The target was a cupin from Rhizobiaceae.

Target sequence: MLDADRPTSLRSETLLQSGTSWDGTVCKSYPDGMPEMSLLKITVPANTELPWHDHQMPCAAYVLEGEITIEKQTGEKKMFGKGQGFLEVVETVHRGVTGAMPVELIVFYAGVKDMSLLRARTIEAEAGLR

Starting minibinder sequence: MEKFSLVLIASNDKGAFPDIVQDITSKKDYEKALKKYEKKFKKQGYTHVLAQLARKDGTVVDKRFINLQ

Predicted structure:
Amino acid sequence: MLDADRPTSLRSETLLQSGTSWDGTVCKSYPDGMPEMSLLKITVPANTELPWHDHQMPCAAYVLEGEITIEKQTGEKKMFGKGQGFLEVVETVHRGVTGAMPVELIVFYAGVKDMSLLRARTIEAEAGLR
Amino acid sequence: MEKFSLVLIASNDKGAFPDIVQDITSKKDYEKALKKYEKKFKKQGYTHVLAQLARKDGTVVDKRFINLQ
Repeated sequence: MLDADRPTSLRSETLLQSGTSWDGTVCKSYPDGMPEMSLLKITVPANTELPWHDHQMPCAAYVLEGEITIEKQTGEKKMFGKGQGFLEVVETVHRGVTGAMPVELIVFYAGVKDMSLLRARTIEAEAGLR
Repeated sequence: MEKFSLVLIASNDKGAFPDIVQDITSKKDYEKALKKYEKKFKKQGYTHVLAQLARKDGTVVDKRFINLQ
């Protein structure tokens, strides 16, 4: 039983290889500065809307379990589920949203020292939407 | 008056949960928000919080790693 699940050679699977974020936008460059990489295992409960924000660095994500919808303020959105990798939008306001299924994902942030992982983006003076 | 954002990454052995508190305008507001969210995250079963106080442009001006246990 145990030996049947053991690989006999090196195997690899490409989960993500892209210079283009999930919305089709070409990522320009890594930020300048002393590297400070972050790797987070993020767990989001069901029925959760995360805050609107952006990132100043490329972020690569991989969904371990469940599903999450990433949406831009423009209304463009895409759902990612178990086994999918994606490149997050850069300097573009977005949020993650879960429905009935919680999500667990790994996110790598290709950041620099003293750069916040998220920038808060307030929707100013649009009280009708709240 | 300059407004800051408090970026909070709560974590435990199951994973992390990022959150943001906006419109921090004083040291007193910063400390009050930290106390509030430490209590909230502890109730939710988190063991640690990484707190980053950032300018609107994303520059981190203060960083704390807080043990909630």

All structures and binding effects were predicted by computation, and none was measured experimentally.

The first variant combined the binder mutations I20F and G58Q and was predicted to bind worse than the starting design, which remained the reference. In that design, I20 on the binder's second strand lay against target L118 and A120, while the loop residue G58 formed a backbone hydrogen bond with target S116. The variant could not be placed on the target with confidence. Either larger side chain may have crowded the interface.

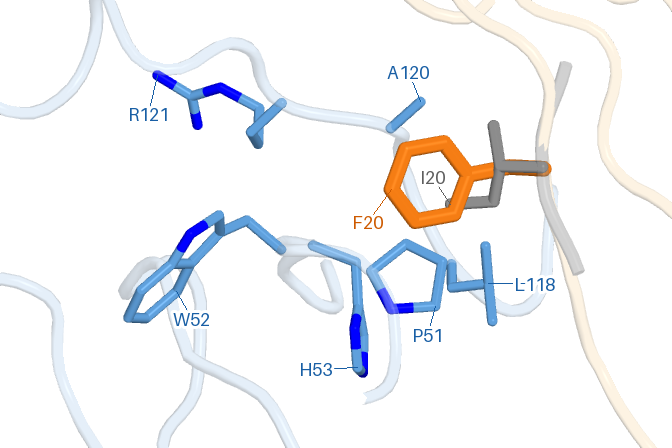
Binder mutation I20F, with the old side chain in gray, the new one in orange and target residues, including P51, L118 and A120, in blue. Each close-up shows one of several predicted models, with close polar atoms joined by dashes; the text counts only contacts that most of the models share.

Pairing I20L with G58W also made predicted binding worse. No reliable bound structure emerged. Leucine kept the size and nonpolar character of isoleucine, whereas tryptophan added a large ring where the binder's backbone met target S116. G58W was thus the likelier cause, although it was not tested alone.

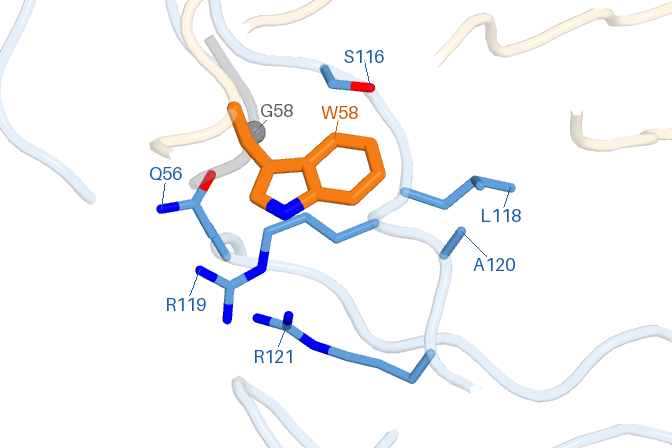
Binder mutation G58W beside target Q56, S116, L118 and R119.

A54E alone was predicted to bind worse than the reference. A54, on the binder's third strand, had only grazed target S116, and the variant's binding position was uncertain. Glutamate may have been too long for this space, or too costly to shield from water.

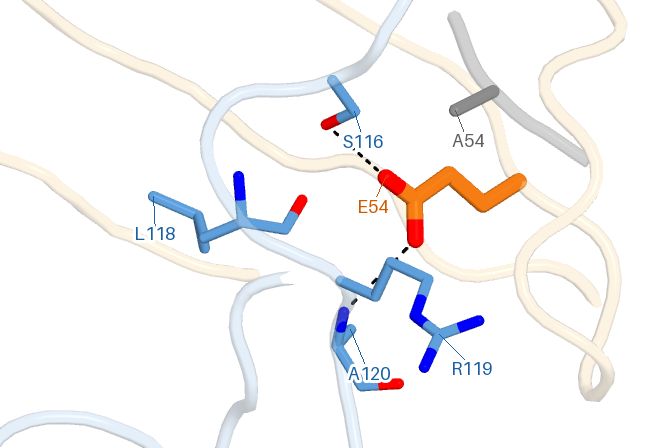
Binder mutation A54E with target S116, L118, R119 and A120.

A variant carrying K14Y and A16W was expected to bind worse. In the reference, binder K14 hydrogen-bonded through its backbone to target T43, and A16 on the second strand paired with the backbone of target K41 and T43. Such bonds need no particular side chain, but bulky rings could have hindered the close approach of the strands. No dependable model of the complex was available to confirm this.

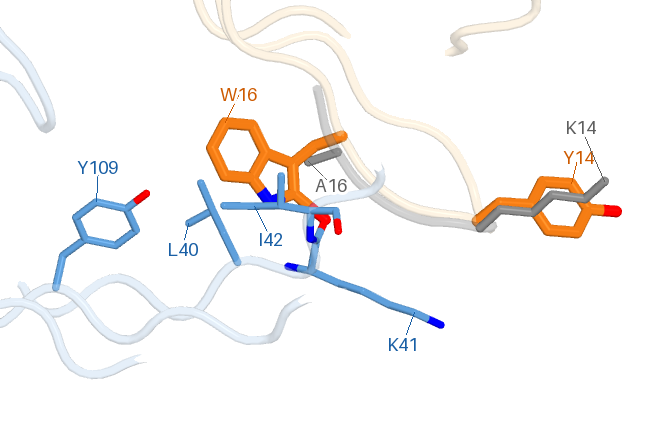
Binder mutations A16W and K14Y near target L40, K41, I42 and Y109.

With A54I and G58A together, modelled binding was worse. Both mutations enlarged small binder residues next to target S116, and no convincing docked arrangement resulted. The site may have lacked room, or the loop may have needed the backbone freedom of glycine.

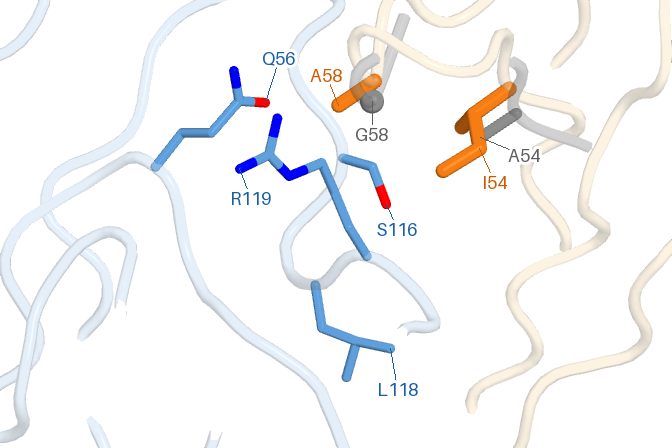
Binder mutations G58A and A54I with target Q56, S116, L118 and R119.

The single mutation A16E led to worse predicted binding. The contacts that replaced alanine's backbone pairing with target K41 and T43 could not be established. One possible explanation was that a charged side chain was poorly suited to the neighborhood of nonpolar target L40 and I42.

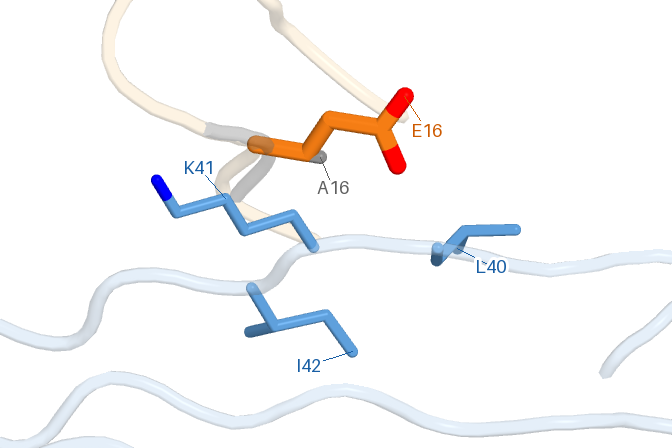
Binder mutation A16E beside target L40, K41 and I42.

K63R, on the binder's fourth strand, left predicted binding about the same and was not adopted. Arginine formed a salt bridge with target E36, as lysine had, suggesting that either positive side chain could serve.

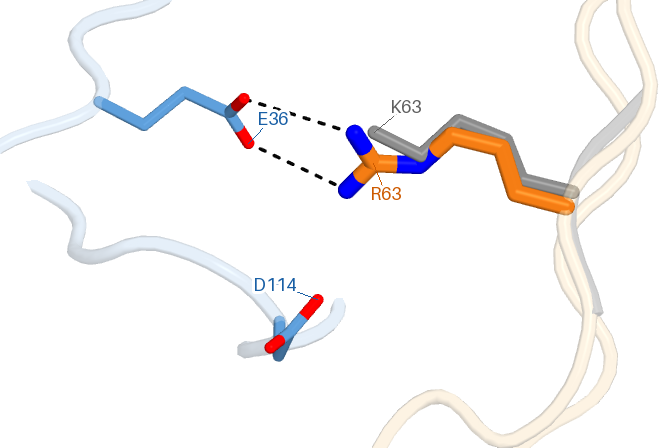
Binder mutation K63R with target E36 and D114.

The Q22H and Q52F variant was predicted to bind worse, so the starting design was still the reference. The binder's loop residue Q22 had rested against target A120 and T122, and Q52 on the third strand had lightly brushed target S116 and L117. Rigid rings may have fitted less well than flexible glutamines, but the variant's placement was too uncertain to show this.

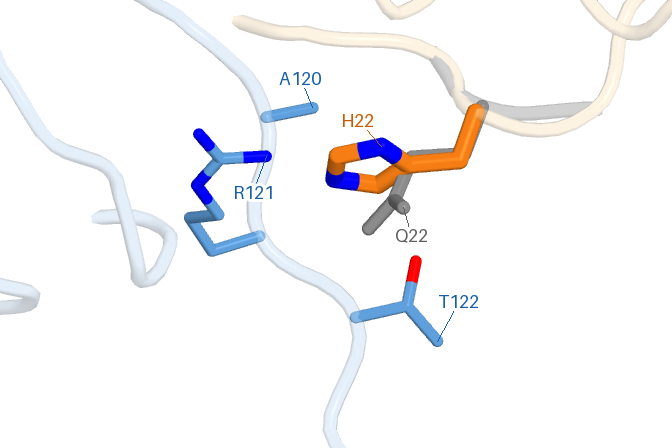
Binder mutation Q22H near target A120, R121 and T122, with the variant superimposed on the earlier design's pose.

The F17M and T59F variant was predicted to bind better and became the reference. On the binder's second strand, M17 kept the contacts of phenylalanine with target P45 and L50 and also reached V44. In the binder loop, F59 lay against target D114, which threonine had scarcely reached. Flexible methionine may have adapted better to the nonpolar patch, and the new ring may have covered more surface, but their contributions were not separated.

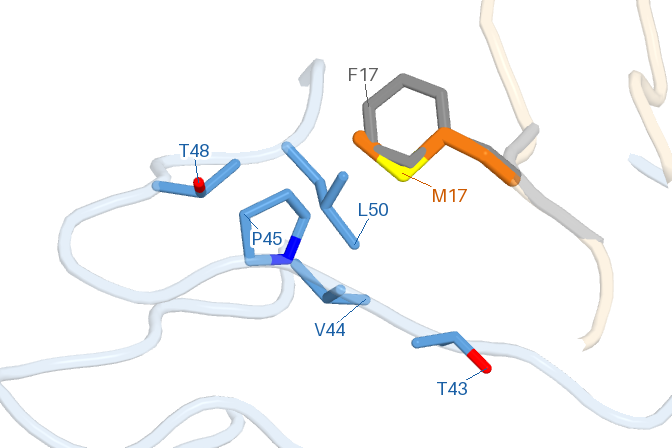
Binder mutation F17M beside target V44, P45 and L50.

Adding I20L and K56D gave better predicted binding, and both were carried forward. Binder L20 retained target A120 and exchanged L118 for P51. Whereas binder K56 had made only marginal contact with target R119, D56 formed a salt bridge and a backbone hydrogen bond with target R121. Replacing a positive charge with a negative one near two arginines plausibly helped, although this variant did not isolate the effect. Elsewhere, binder P18 and Q22 gained packing with target I42 and T122, respectively, and G58 gained a hydrogen bond to target S116, while K14 lost its bond to target T43.

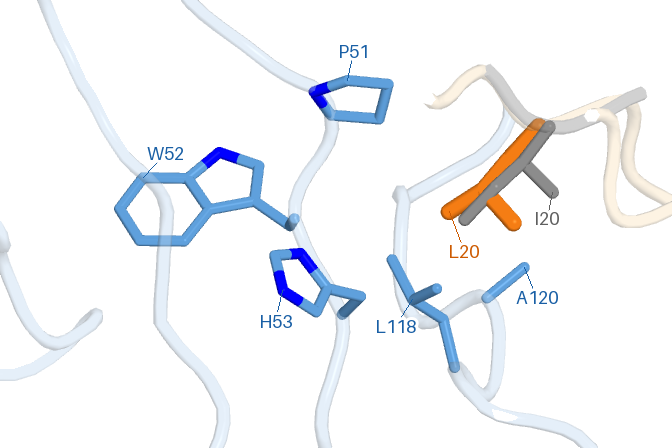
Binder mutation I20L with target P51, H53, L118 and A120.

S5Y, on the binder's first strand, was predicted to bind better and joined the reference. Serine had hardly reached target A120. Tyrosine lay against target S116, R119 and A120 and hydrogen-bonded to S116 and the backbone of L118. Binder P18 also picked up target L118, although M17 lost target V44 and L50, and Q22 lost target T122. A ring that spanned the gap and ended in a hydrogen-bonding hydroxyl apparently outweighed those losses.

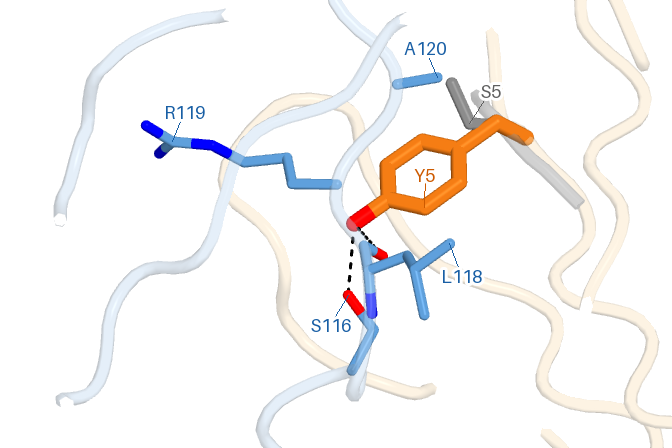
Binder mutation S5Y beside target S116, L118, R119 and A120.

Introducing A16Q and M17Q made predicted binding far worse. Binder Q16 preserved the backbone pairing with target K41 and T43, and added packing against L40 and a hydrogen bond to the K41 backbone. Binder Q17, however, lost target P45 and only skimmed T43. Binder Y5 gained target L118, while V60 lost target M115. The loss of nonpolar packing at position 17 was a plausible cause, but a cost from A16Q could not be excluded.

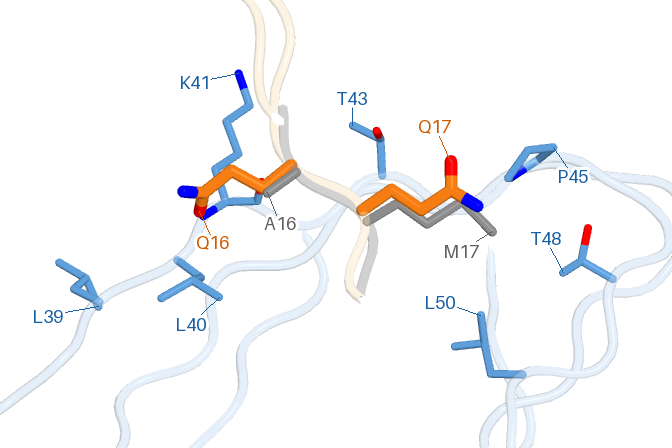
Binder mutations A16Q and M17Q with target L40, K41, T43 and P45.

Q52M combined with D56K was expected to bind far worse. In the reference, binder Q52 hydrogen-bonded to the backbone of target L117, whereas methionine, lacking the amide, held no stable contact. Restoring lysine at binder position 56 removed both the salt bridge and the hydrogen bond to target R121, leaving a glancing contact with R119. Binder Y5 and V60 also lost packing against target S116 and M115, respectively. Either set of lost polar interactions could have driven the decline.

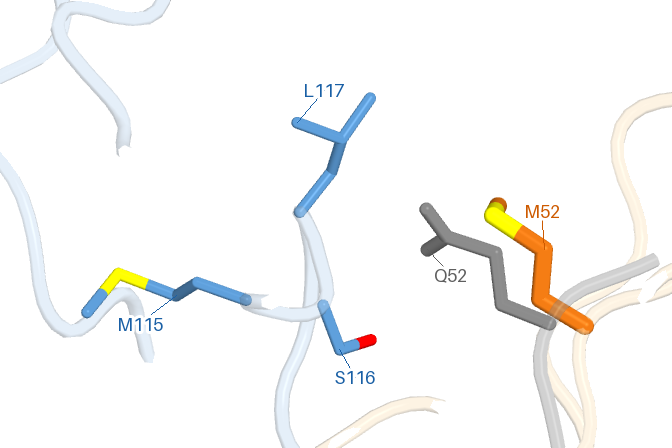
Binder mutation Q52M near target M115, S116 and L117.

For G15K with P18L, computed binding was far worse. Binder position 15 remained at the fringe of target K41 and T43, while L18 kept proline's contact with target L118 but lost I42. Binder Y5 gained target L118, and Q52 lost its hydrogen bond to target L117. These modest shifts did not clearly explain so large an effect; replacing glycine and proline may also have altered the strand's preferred shape.

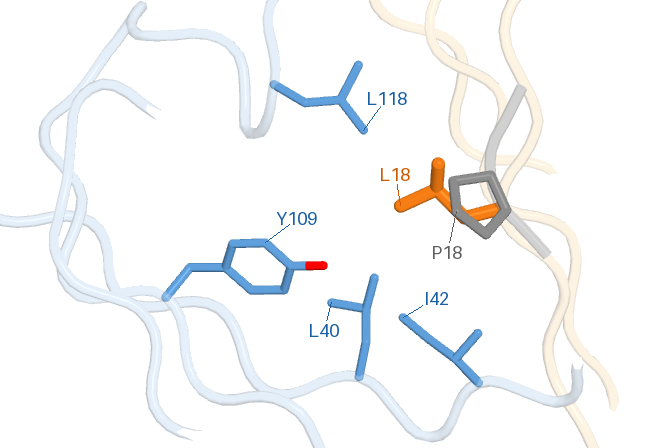
Binder mutation P18L with target L40, I42, Y109 and L118.

M17S by itself was predicted to bind far worse. Serine gave up methionine's packing against target P45 and made only slight contact with T43. Binder Y5 shifted its packing from target S116 to L118, and binder P18 lost that leucine. Together with the glutamine-containing variant, this result suggested that position 17 needed a sizeable nonpolar side chain.

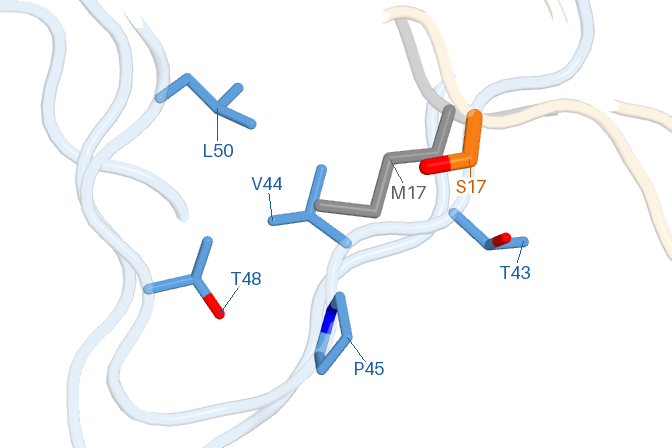
Binder mutation M17S beside target T43, V44, P45 and L50.

The reversion L20I left modelled binding essentially unchanged, and leucine was retained. Both residues contacted target P51, L118 and A120, and isoleucine also reached H53. The site appeared to accept either, which pointed indirectly to K56D as the source of the gain when it was paired with I20L.

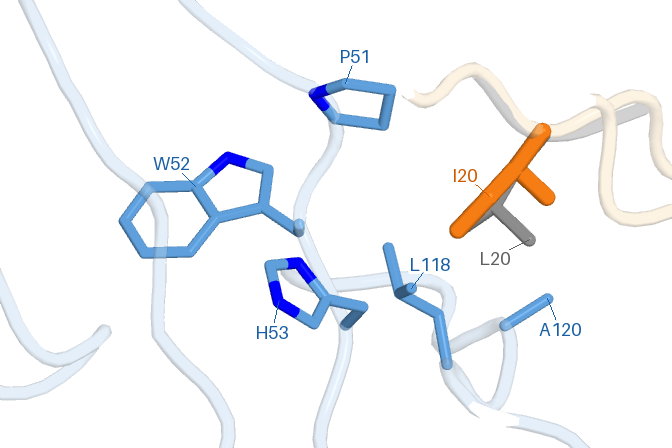
Binder mutation L20I with target P51, H53, L118 and A120.

A variant with D19Q and D57P was predicted to bind far worse. Binder position 19 only grazed target P51 before and after. P57 kept a backbone hydrogen bond to target Q56 and added one to R119, but neighboring binder D56 lost its backbone bond to target R121. Proline may have constrained the loop unfavorably, although the removal of two negative charges could also have mattered.

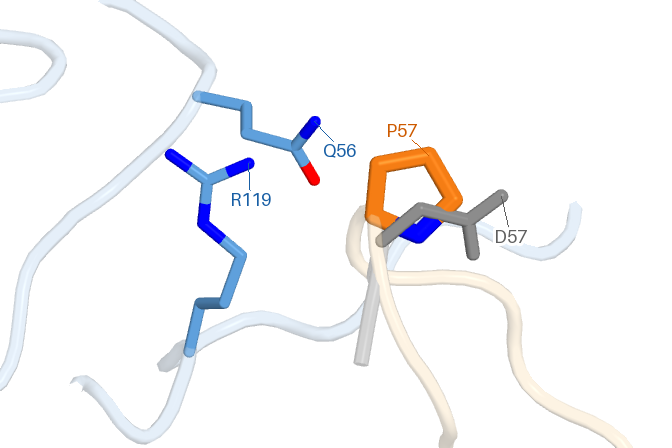
Binder mutation D57P near target Q56 and R119.

The best design overall carried S5Y, F17M, I20L, K56D and T59F. It was predicted to bind far better than the starting design, and its interface was modelled with confidence.

Final sequence: MEKFYLVLIASNDKGAMPDLVQDITSKKDYEKALKKYEKKFKKQGYTHVLAQLARDDGFVVDKRFINLQ

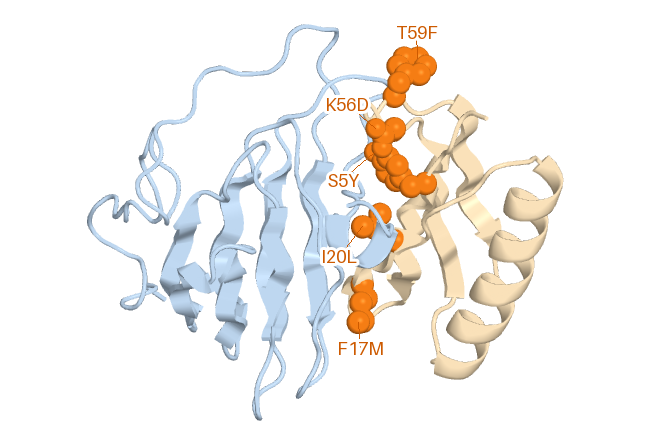
The final complex, with the target in pale blue, the binder in pale orange and side chains that differ from the start as orange spheres.

Taken together, the predictions favored a binder that paired its backbone with the target in two places: through A16 with target K41 and T43, and through G58 and V60 with target S116 and D114. Around these, they favored nonpolar packing, with methionine at binder position 17 against target P45, proline at 18 against I42 and L118, and leucine or isoleucine at 20 against P51, L118 and A120. Binder V7 and I9, which were never varied, covered target L118 and L40, and F59 rested on target D114. The target loop from S116 to R121 was best matched by tyrosine at binder position 5, which helped on its own, and probably by glutamine at 52 and aspartate at 56. Either lysine or arginine at binder position 63 complemented target E36.

The clearest choices to avoid in the binder were serine at 17 and glutamate at 16 or 54. On the less direct evidence of paired mutations, the predictions also disfavored enlarging A16, A54 or G58, replacing G15 and P18, placing rings at 14, 20, 22 or 52, and using glutamine at 17, lysine at 56 or proline at 57.